# Minibinder variants against the sulfur carrier protein ThiS

The starting design was an 87-residue helical minibinder directed at ThiS, a sulfur carrier protein from Oceanospirillaceae. All structures and binding effects described here were computed, and none were measured.

Target sequence: MRLIINGEPYECRVYPGSLLALLQQLGFLSDDATAFSMRFVVALNQHIISSSRYASTALQEDDCIDVLSVITGG

Starting design: NGGEEVLSAEDREFIRIMREVIKVNIVNAKRAGAPERDIRALRRLLRRFKRAKSLDEKYRIMAEFIRKIRRIMRRARARAAAKAAAQ

The predicted pose of the binder on its target:
């Protein structure tokens, strides 16, 4: 599956079943999905997706995902 | 409460996260050398975000912020790289 993540092409080796699975593959979330230790905001095709909807949000080829976090400098 | 949207505890926490993401990334833009006009535009988005009364409006402003910060940071990094190459 091909995606656009933060403006860059990204090829998923394992097909993510949802936005939650993608965020776990990218390392933004742990596998337990209850630990939101990283503070970030996600947009799918310019629509903000809240964390309660990550598991129910399906992905399609060429979807544009933007992830913006609170990490400063570095 | 008259005039305000009723928000769940989860919605209030998400609003807090969005606000913090905006504030931190304005600092990132300053540190990257973004021109003052861009910083003022980002701060106007923060003010609009704080004033917005509905979750839907806050989401639209947040999406606008994400688009603008990506453009600003890309241009700032390009500017810094060009300046370093000229030394």
């Amino acid at each position: 599956m091909r995606l656009i993540i933060n403006g860059e092409p990204y090829e998923c080796r394992v097909y993510p079943g949802s936005l939650l699975a993608l965020l776990q593959q990218l390392g933004f979330l742990s596998d337990d999905a209850t630990a939101f230790s990283m503070r970030f905001v996600v947009a799918l095709n310019q629509h903000i997706i809240s964390s309660s909807r990550y598991a129910s949000t399906a992905l399609q080829e060429d979807d544009c995902i933007d992830v913006l976090s609170v990490i400063t400098g570095g | 409460n008259g005039g305000e949207e009723v928000l769940s505890a989860e919605d209030r926490e998400f609003i807090r996260i969005m606000r913090e993401v905006i504030k931190v990334n304005i600092v990132n833009a300053k540190r990257a050398g973004a021109p003052e006009r861009d910083i003022r535009a980002l701060r106007r988005l923060l003010r609009r975000f704080k004033r917005a009364k509905s979750l839907d409006e806050k989401y639209r402003i947040m999406a606008e912020f994400i688009r603008k910060i990506r453009r600003i940071m890309r241009r700032a990094r390009a500017r810094a790289a060009a300046k370093a190459a000229a030394q």

Binder helices 2 and 4 lay across the target's strands and adjoining loops. From helix 2, Phe14, Met18 and Val21 covered a largely hydrophobic patch including target Val41, Ile48, Leu68 and Val70, while Asn25 hydrogen-bonded to the backbone of target Ser69. From helix 4, Tyr59, Met62 and Ala63 met target Ile48, and Phe65, Ile66 and Ile69 met target Leu68. Binder Arg67 hydrogen-bonded to target Gln46, and binder Arg70 formed a salt bridge with target Asp66.

## Variant 1

M18E+E20K+N25F+R31V ranked far worse than the starting design, the initial running best. No reliable binding pose emerged. Binder Met18 had rested on target Val41, an unfavorable neighbor for a charge, and phenylalanine could not replace Asn25's hydrogen bond to the target backbone. Either may have mattered. Binder positions 20 and 31 had only grazed the target.

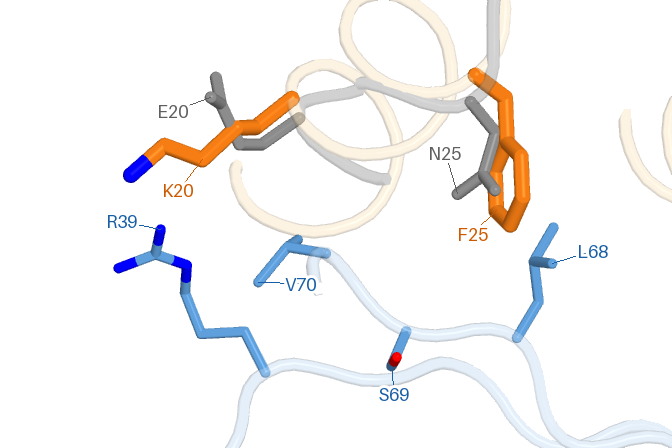
N25F and E20K, laid onto the earlier pose near target Arg39, Leu68, Ser69 and Val70, with old side chains gray, new ones orange and target residues blue. Each close-up shows one of several predicted models, with close polar atoms joined by dashes; only those that persist from model to model count as bonds in the text.

## Variant 2

M18P+V24A+I69L was predicted to destabilize the complex. The three binder positions still reached target Val41, Val70 and Leu68, respectively. Binder Glu13 gained hydrogen bonds to target Ser51, while binder Ala63 left target Ile48. Proline may have strained helix 2, and alanine offered less hydrophobic surface.

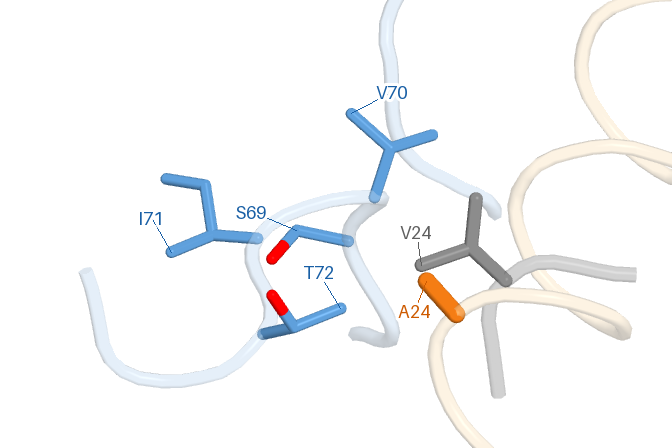
V24A beside target Val70 and Thr72.

## Variant 3

V21I+N25D+Y59R+R67D was a poorer predicted binder than the running best. Binder Ile21 additionally touched target Ser69, and Arg59 hydrogen-bonded to target Ser50. However, the aspartates, normally unable to donate hydrogen bonds, lost those to target Ser69 and Gln46. Binder Phe65 and Ile69 also came away from target Leu68. These losses probably outweighed the gains.

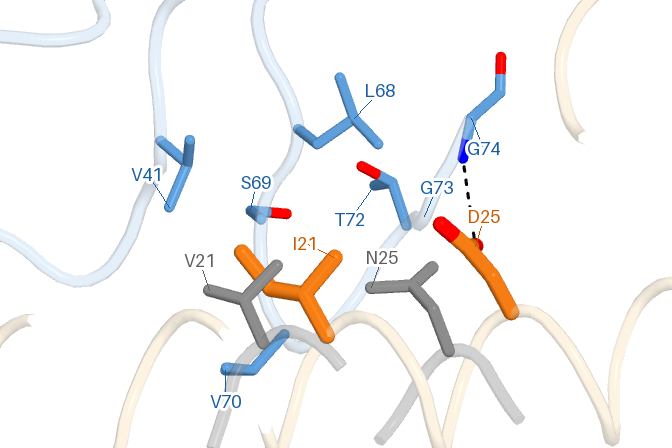
V21I and N25D near target Val41, Leu68, Ser69 and Val70.

## Variant 4

F14T+N25R+N28V+I66R was predicted to diminish binding sharply, and the binder could not be placed with confidence. Binder Ile66 had lain against target Asp66 and Leu68. Arginine there might pair with the acid, but it also brought charge to a greasy surface. Shrinking binder Phe14 and replacing Asn25 and Asn28 left the cause ambiguous.

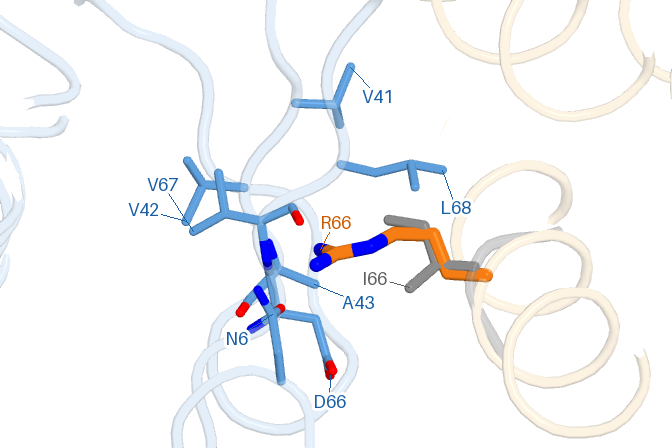
I66R, laid onto the earlier pose near target Val41, Asp66 and Leu68.

## Variant 5

G3M+K30I+R67P+R70L ranked about level with the running best and was not kept. Binder Pro67 lost the hydrogen bond to target Gln46. Binder Leu70 gave up the salt bridge but packed against target Asn6 and Asp66, and binder Arg74 gained a hydrogen bond to that asparagine's backbone. Neither original arginine appeared essential. Binder positions 3 and 30 stayed off the interface.

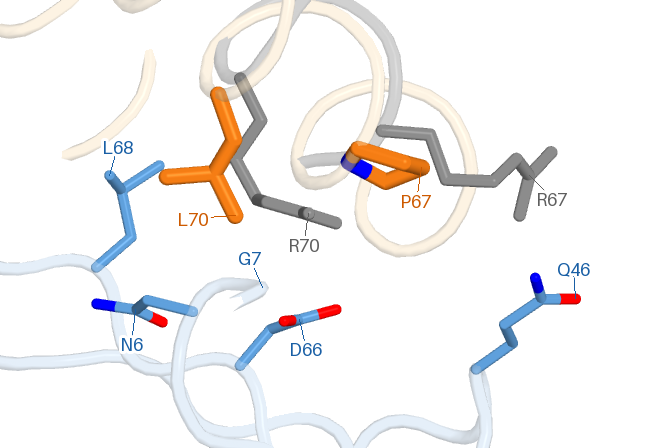
R70L and R67P near target Asn6, Gln46 and Asp66.

## Variant 6

E20D+M62R+I66Q ranked much worse and yielded no dependable pose. Binder Met62 had spanned target Val41 and Ile48, and Ile66 had covered target Leu68. Burying charged and polar groups there would cost their hydration, a likelier explanation than shortening the binder's peripheral Glu20.

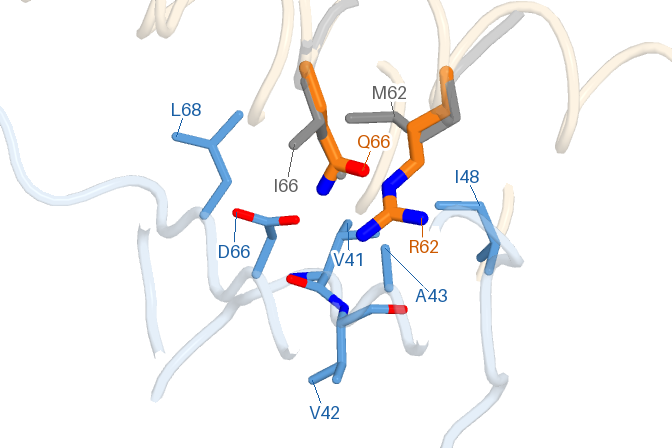
M62R and I66Q, laid onto the earlier pose near target Val41, Ile48 and Leu68.

## Variant 7

F14M+E20A+N28H+M62E was predicted to destabilize the complex severely. With the pose uncertain, new contacts could not be assigned. Binder position 62 again carried a charge where methionine had met target Val41 and Ile48. Poor results with both signs suggested a need for a nonpolar residue, although neither change was tested alone.

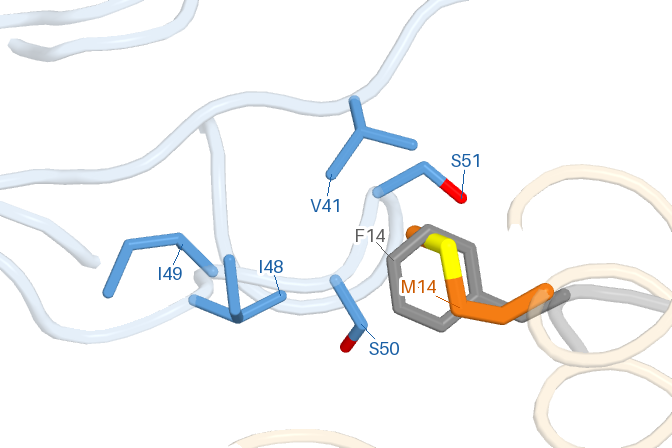
F14M, laid onto the earlier pose near target Val41, Ile48 and Ser50.

## Variant 8

F14W+I17V+V21Y+M62F was a far poorer predicted binder, with no credible placement on the target. Binder Val21 had nestled among target Phe40, Val41, Leu68 and Val70. A tyrosine there, together with larger side chains at binder positions 14 and 62, may have overfilled the interface. Hydrophobic character alone seemed insufficient.

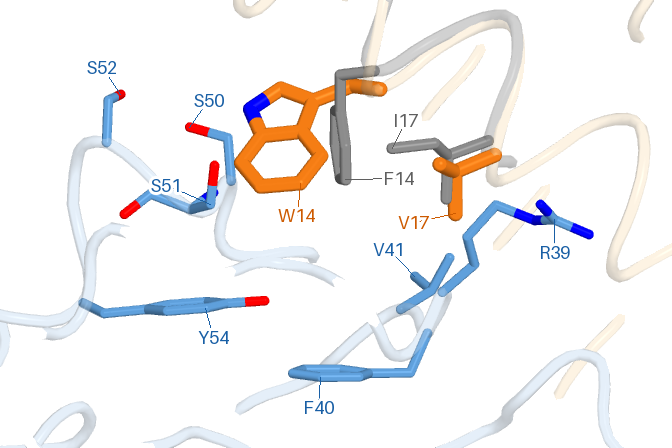
F14W and I17V, laid onto the earlier pose near target Arg39, Val41 and Ser50.

## Variant 9

R51N+R67P+R70L left predicted binding essentially unchanged and was set aside. Binder position 51 made no lasting contact. As in variant 5, the binder lost its link to target Gln46, and Leu70 lay against target Asn6 and Asp66. This time no new hydrogen bond appeared elsewhere, reinforcing the inference that the original polar links were dispensable.

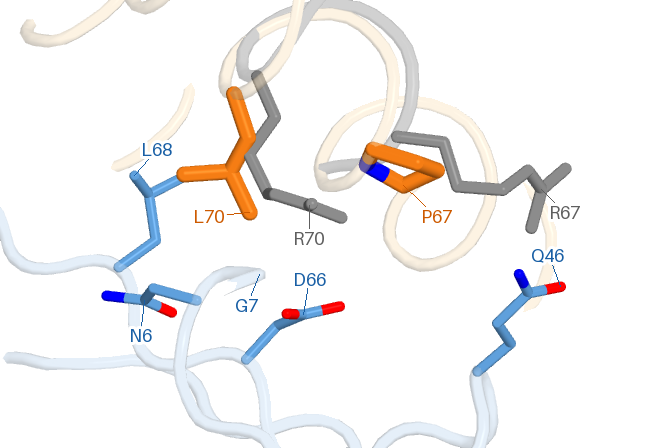
R70L and R67P beside target Asn6, Gln46 and Asp66.

## Variant 10

I17L+I66M+R70L was predicted to boost binding and became the running best. Where binder Ile66 had touched target Asp66 and Leu68, methionine also reached Val41, Val42, Ala43 and Val67. Its long, flexible side chain apparently fitted across the neighboring strands. Binder Leu17 kept target Arg39 and added Val41, which binder Phe14 now touched too.

Binder Leu70 again replaced the salt bridge with packing. Since R70L had appeared in level-ranking variants, I66M and I17L were the likelier contributors, though neither was isolated. All three changes were carried forward.

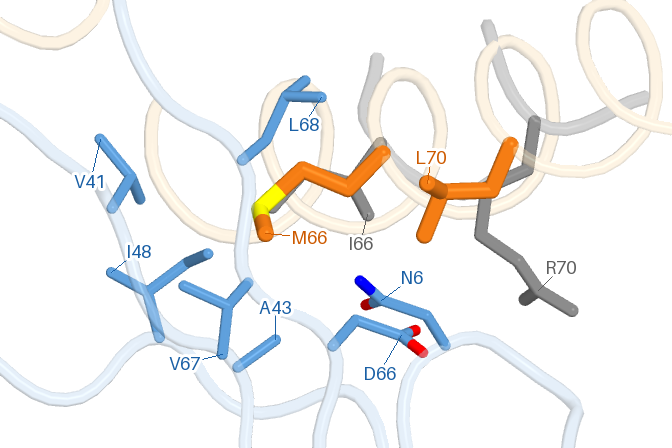
I66M and R70L near target Asn6, Val41, Ala43, Asp66 and Leu68.

## Variant 11

M18K+V21T+R67M+R74L ranked far below the new running best, and its pose was unresolved. Binder Met18 and Val21 had both covered target Val41, so adding a charge and a hydroxyl plausibly spoiled that hydrophobic contact. The binder also lost the arginines that had bonded to target Gln46 and brushed target Asn6, Gly7 and Glu8.

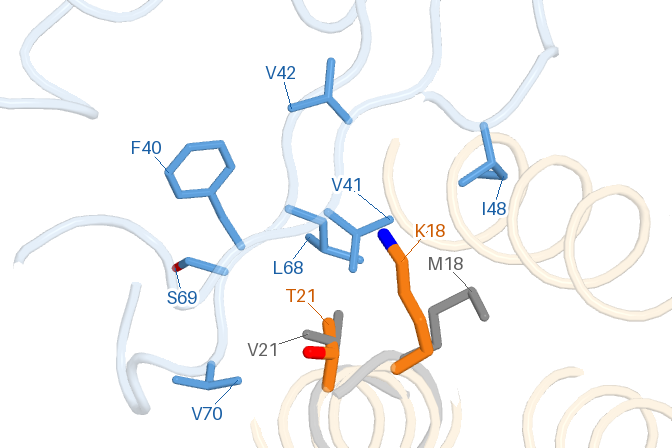
V21T and M18K, laid onto the earlier pose near target Val41, Leu68 and Val70.

## Variant 12

M18Y+V24L+R67Q+R77H was predicted to diminish binding greatly. Binder Tyr18 extended to target Ile48, while binder Phe14 lost Val41 and Ile48 and touched Ser51, as though displaced by the new ring. Binder Leu24 kept target Val70 but lost Thr72, and Gln67 touched target Gln46 without hydrogen-bonding. A new bond from binder Glu10 to target Ser52 evidently did not compensate.

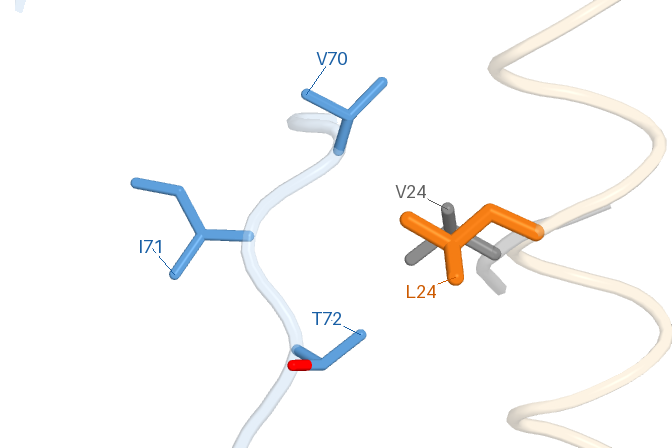
V24L beside target Val70, Ile71 and Thr72.

## Variant 13

F14H+L17Y+E20D+N28V was a much poorer predicted binder. Binder His14 kept only target Ser50, losing Val41 and Ile48, while Tyr17 added target Phe40. Binder Asp20 retained a salt bridge that Glu20 made with target Arg39 in the running best, but no longer reached Val70. Binder Val28 lost asparagine's hydrogen bonds to the backbone of target Ile71 and Gly73. The cost may have been cumulative.

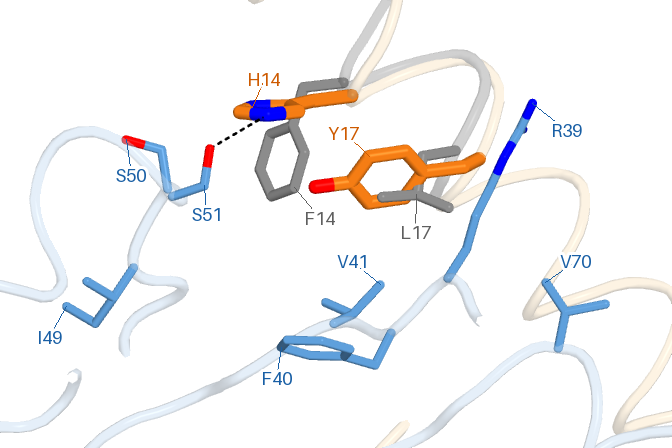
L17Y and F14H near target Arg39, Phe40, Val41 and Ser50.

## Variant 14

N1G+G2P+E13D+L70I was predicted to stabilize the complex, and all four changes entered the running best. Binder Ile70 packed against target Asn6 and Asp66, just as leucine had, and the other changed positions had no persistent target contact. The contacts therefore did not explain the gain.

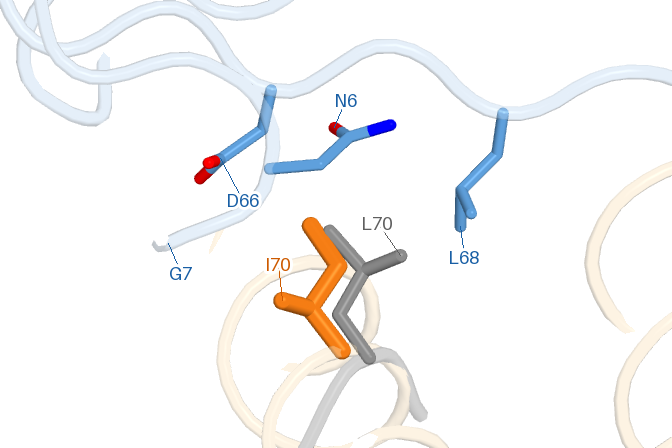
L70I beside target Asn6 and Asp66.

## Variant 15

F14H+L46R+Y59E ranked about the same as the running best, which was retained. Binder His14 only skimmed target Ile48, where phenylalanine had covered Val41, Ile48 and Ser50. Binder Glu59 still packed against target Ile48, presumably through its methylene groups, and Arg46 was away from the interface. Both aromatic side chains seemed replaceable here.

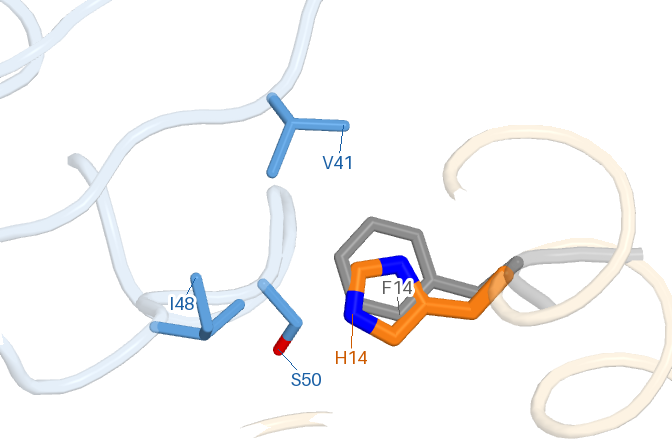
F14H near target Val41, Ile48 and Ser50.

## Variant 16

F14H+D38E+R74K made no appreciable difference to predicted binding and was not adopted. Binder His14 touched only target Ser50. Binder Lys74 preserved arginine's salt bridge with target Glu8 but lost its packing and backbone hydrogen bond at target Gly7. Binder position 38 remained out of contact.

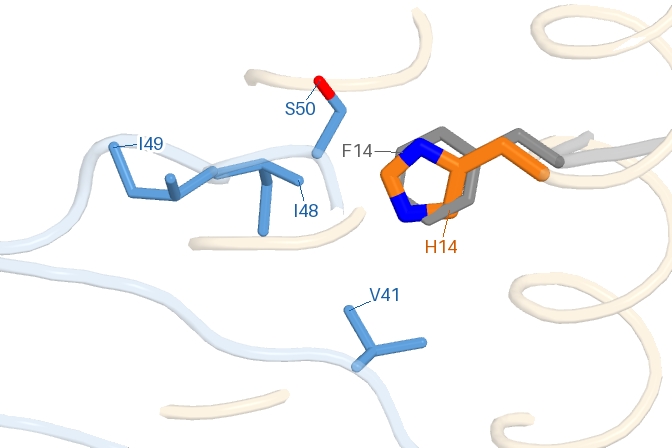
F14H beside target Ile48 and Ser50.

## Variant 17

F14H+I15V+R74K was a comparable predicted binder, so the running best stood. Binder His14 again met only target Ser50, and Val15 made no regular contact. Binder Lys74 now lacked even the salt bridge with target Glu8, suggesting that it contributed little. The repeated tolerance of F14H also argued against that change alone explaining variant 13.

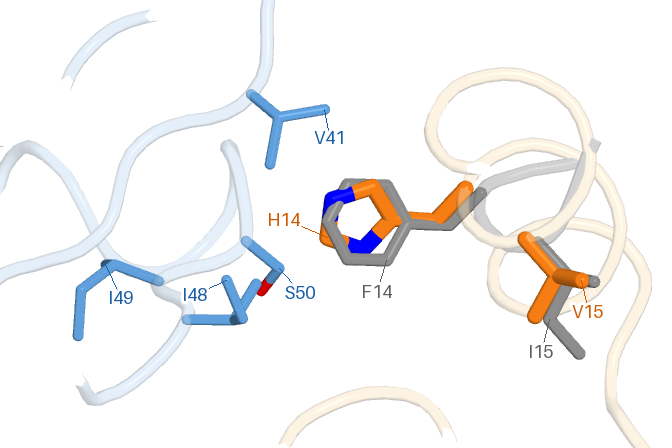
F14H and I15V near target Val41, Ile48 and Ser50.

## Variant 18

E10L+N28A+Y59F ranked on a par with the running best and was not carried forward. Binder Ala28 lost the hydrogen bonds to target Ile71 and Gly73, and binder Val24 lost target Thr72, so gripping this tail appeared optional. Binder Phe59 maintained contact with target Ile48 without a hydroxyl, while Leu10 did not engage the target.

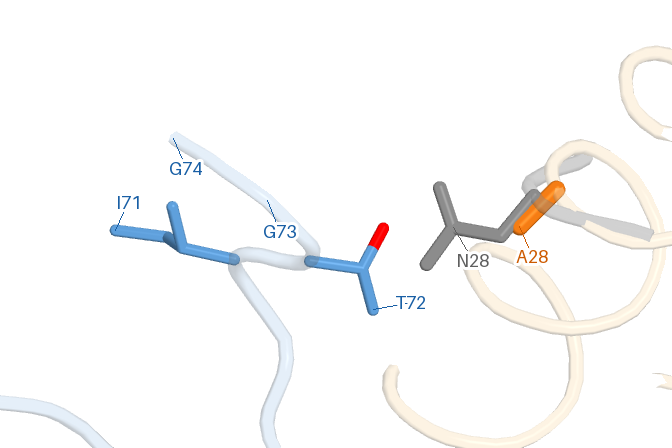
N28A near target Ile71, Thr72 and Gly73.

## The final design

Variant 14 was the best overall. It carried N1G+G2P+E13D+I17L+I66M+R70I relative to the start, ranked better than the starting design, and had a confidently predicted interface.

Final sequence: GPGEEVLSAEDRDFIRLMREVIKVNIVNAKRAGAPERDIRALRRLLRRFKRAKSLDEKYRIMAEFMRKIIRIMRRARARAAAKAAAQ

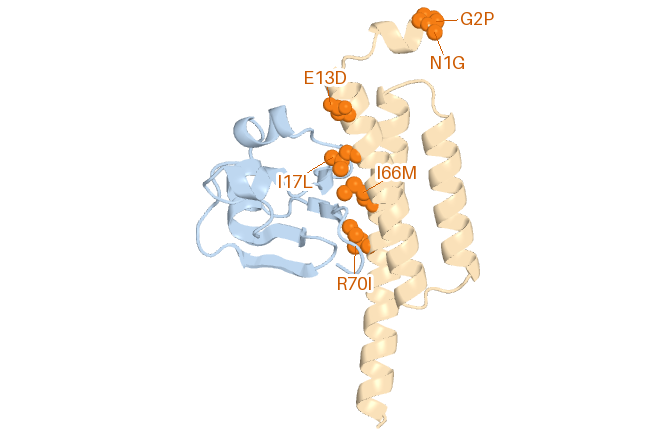
The whole final complex, with the target pale blue, the binder pale orange and side chains that differ from the start as orange spheres.

## What the predictions favored

Because changes always came in groups, these preferences were inferred. The predictions favored close-fitting nonpolar coverage of target Val41, Ile48, Leu68 and Val70. Binder Met18, Val21, Met62 and Met66 formed the center, with methionine at 66 reaching more of the strands than isoleucine. Leu17, Val24, Phe65 and Ile69 surrounded them. Binder Asn25 supplied a hydrogen bond to the backbone of target Ser69, and every variant replacing it ranked worse.

The binder's rim was more permissive. Position 14 accepted phenylalanine or histidine, 28 accepted alanine, and 59 accepted phenylalanine or glutamate. Position 70 suited leucine or isoleucine, and the polar links from arginines 67, 70 and 74 appeared expendable.

The predictions disfavored variants with charged or polar side chains at binder positions 18, 21, 62 or 66, bulky aromatics at 17, 18, 21 or 62, or proline at 18. They favored filling the hydrophobic center snugly without crowding it.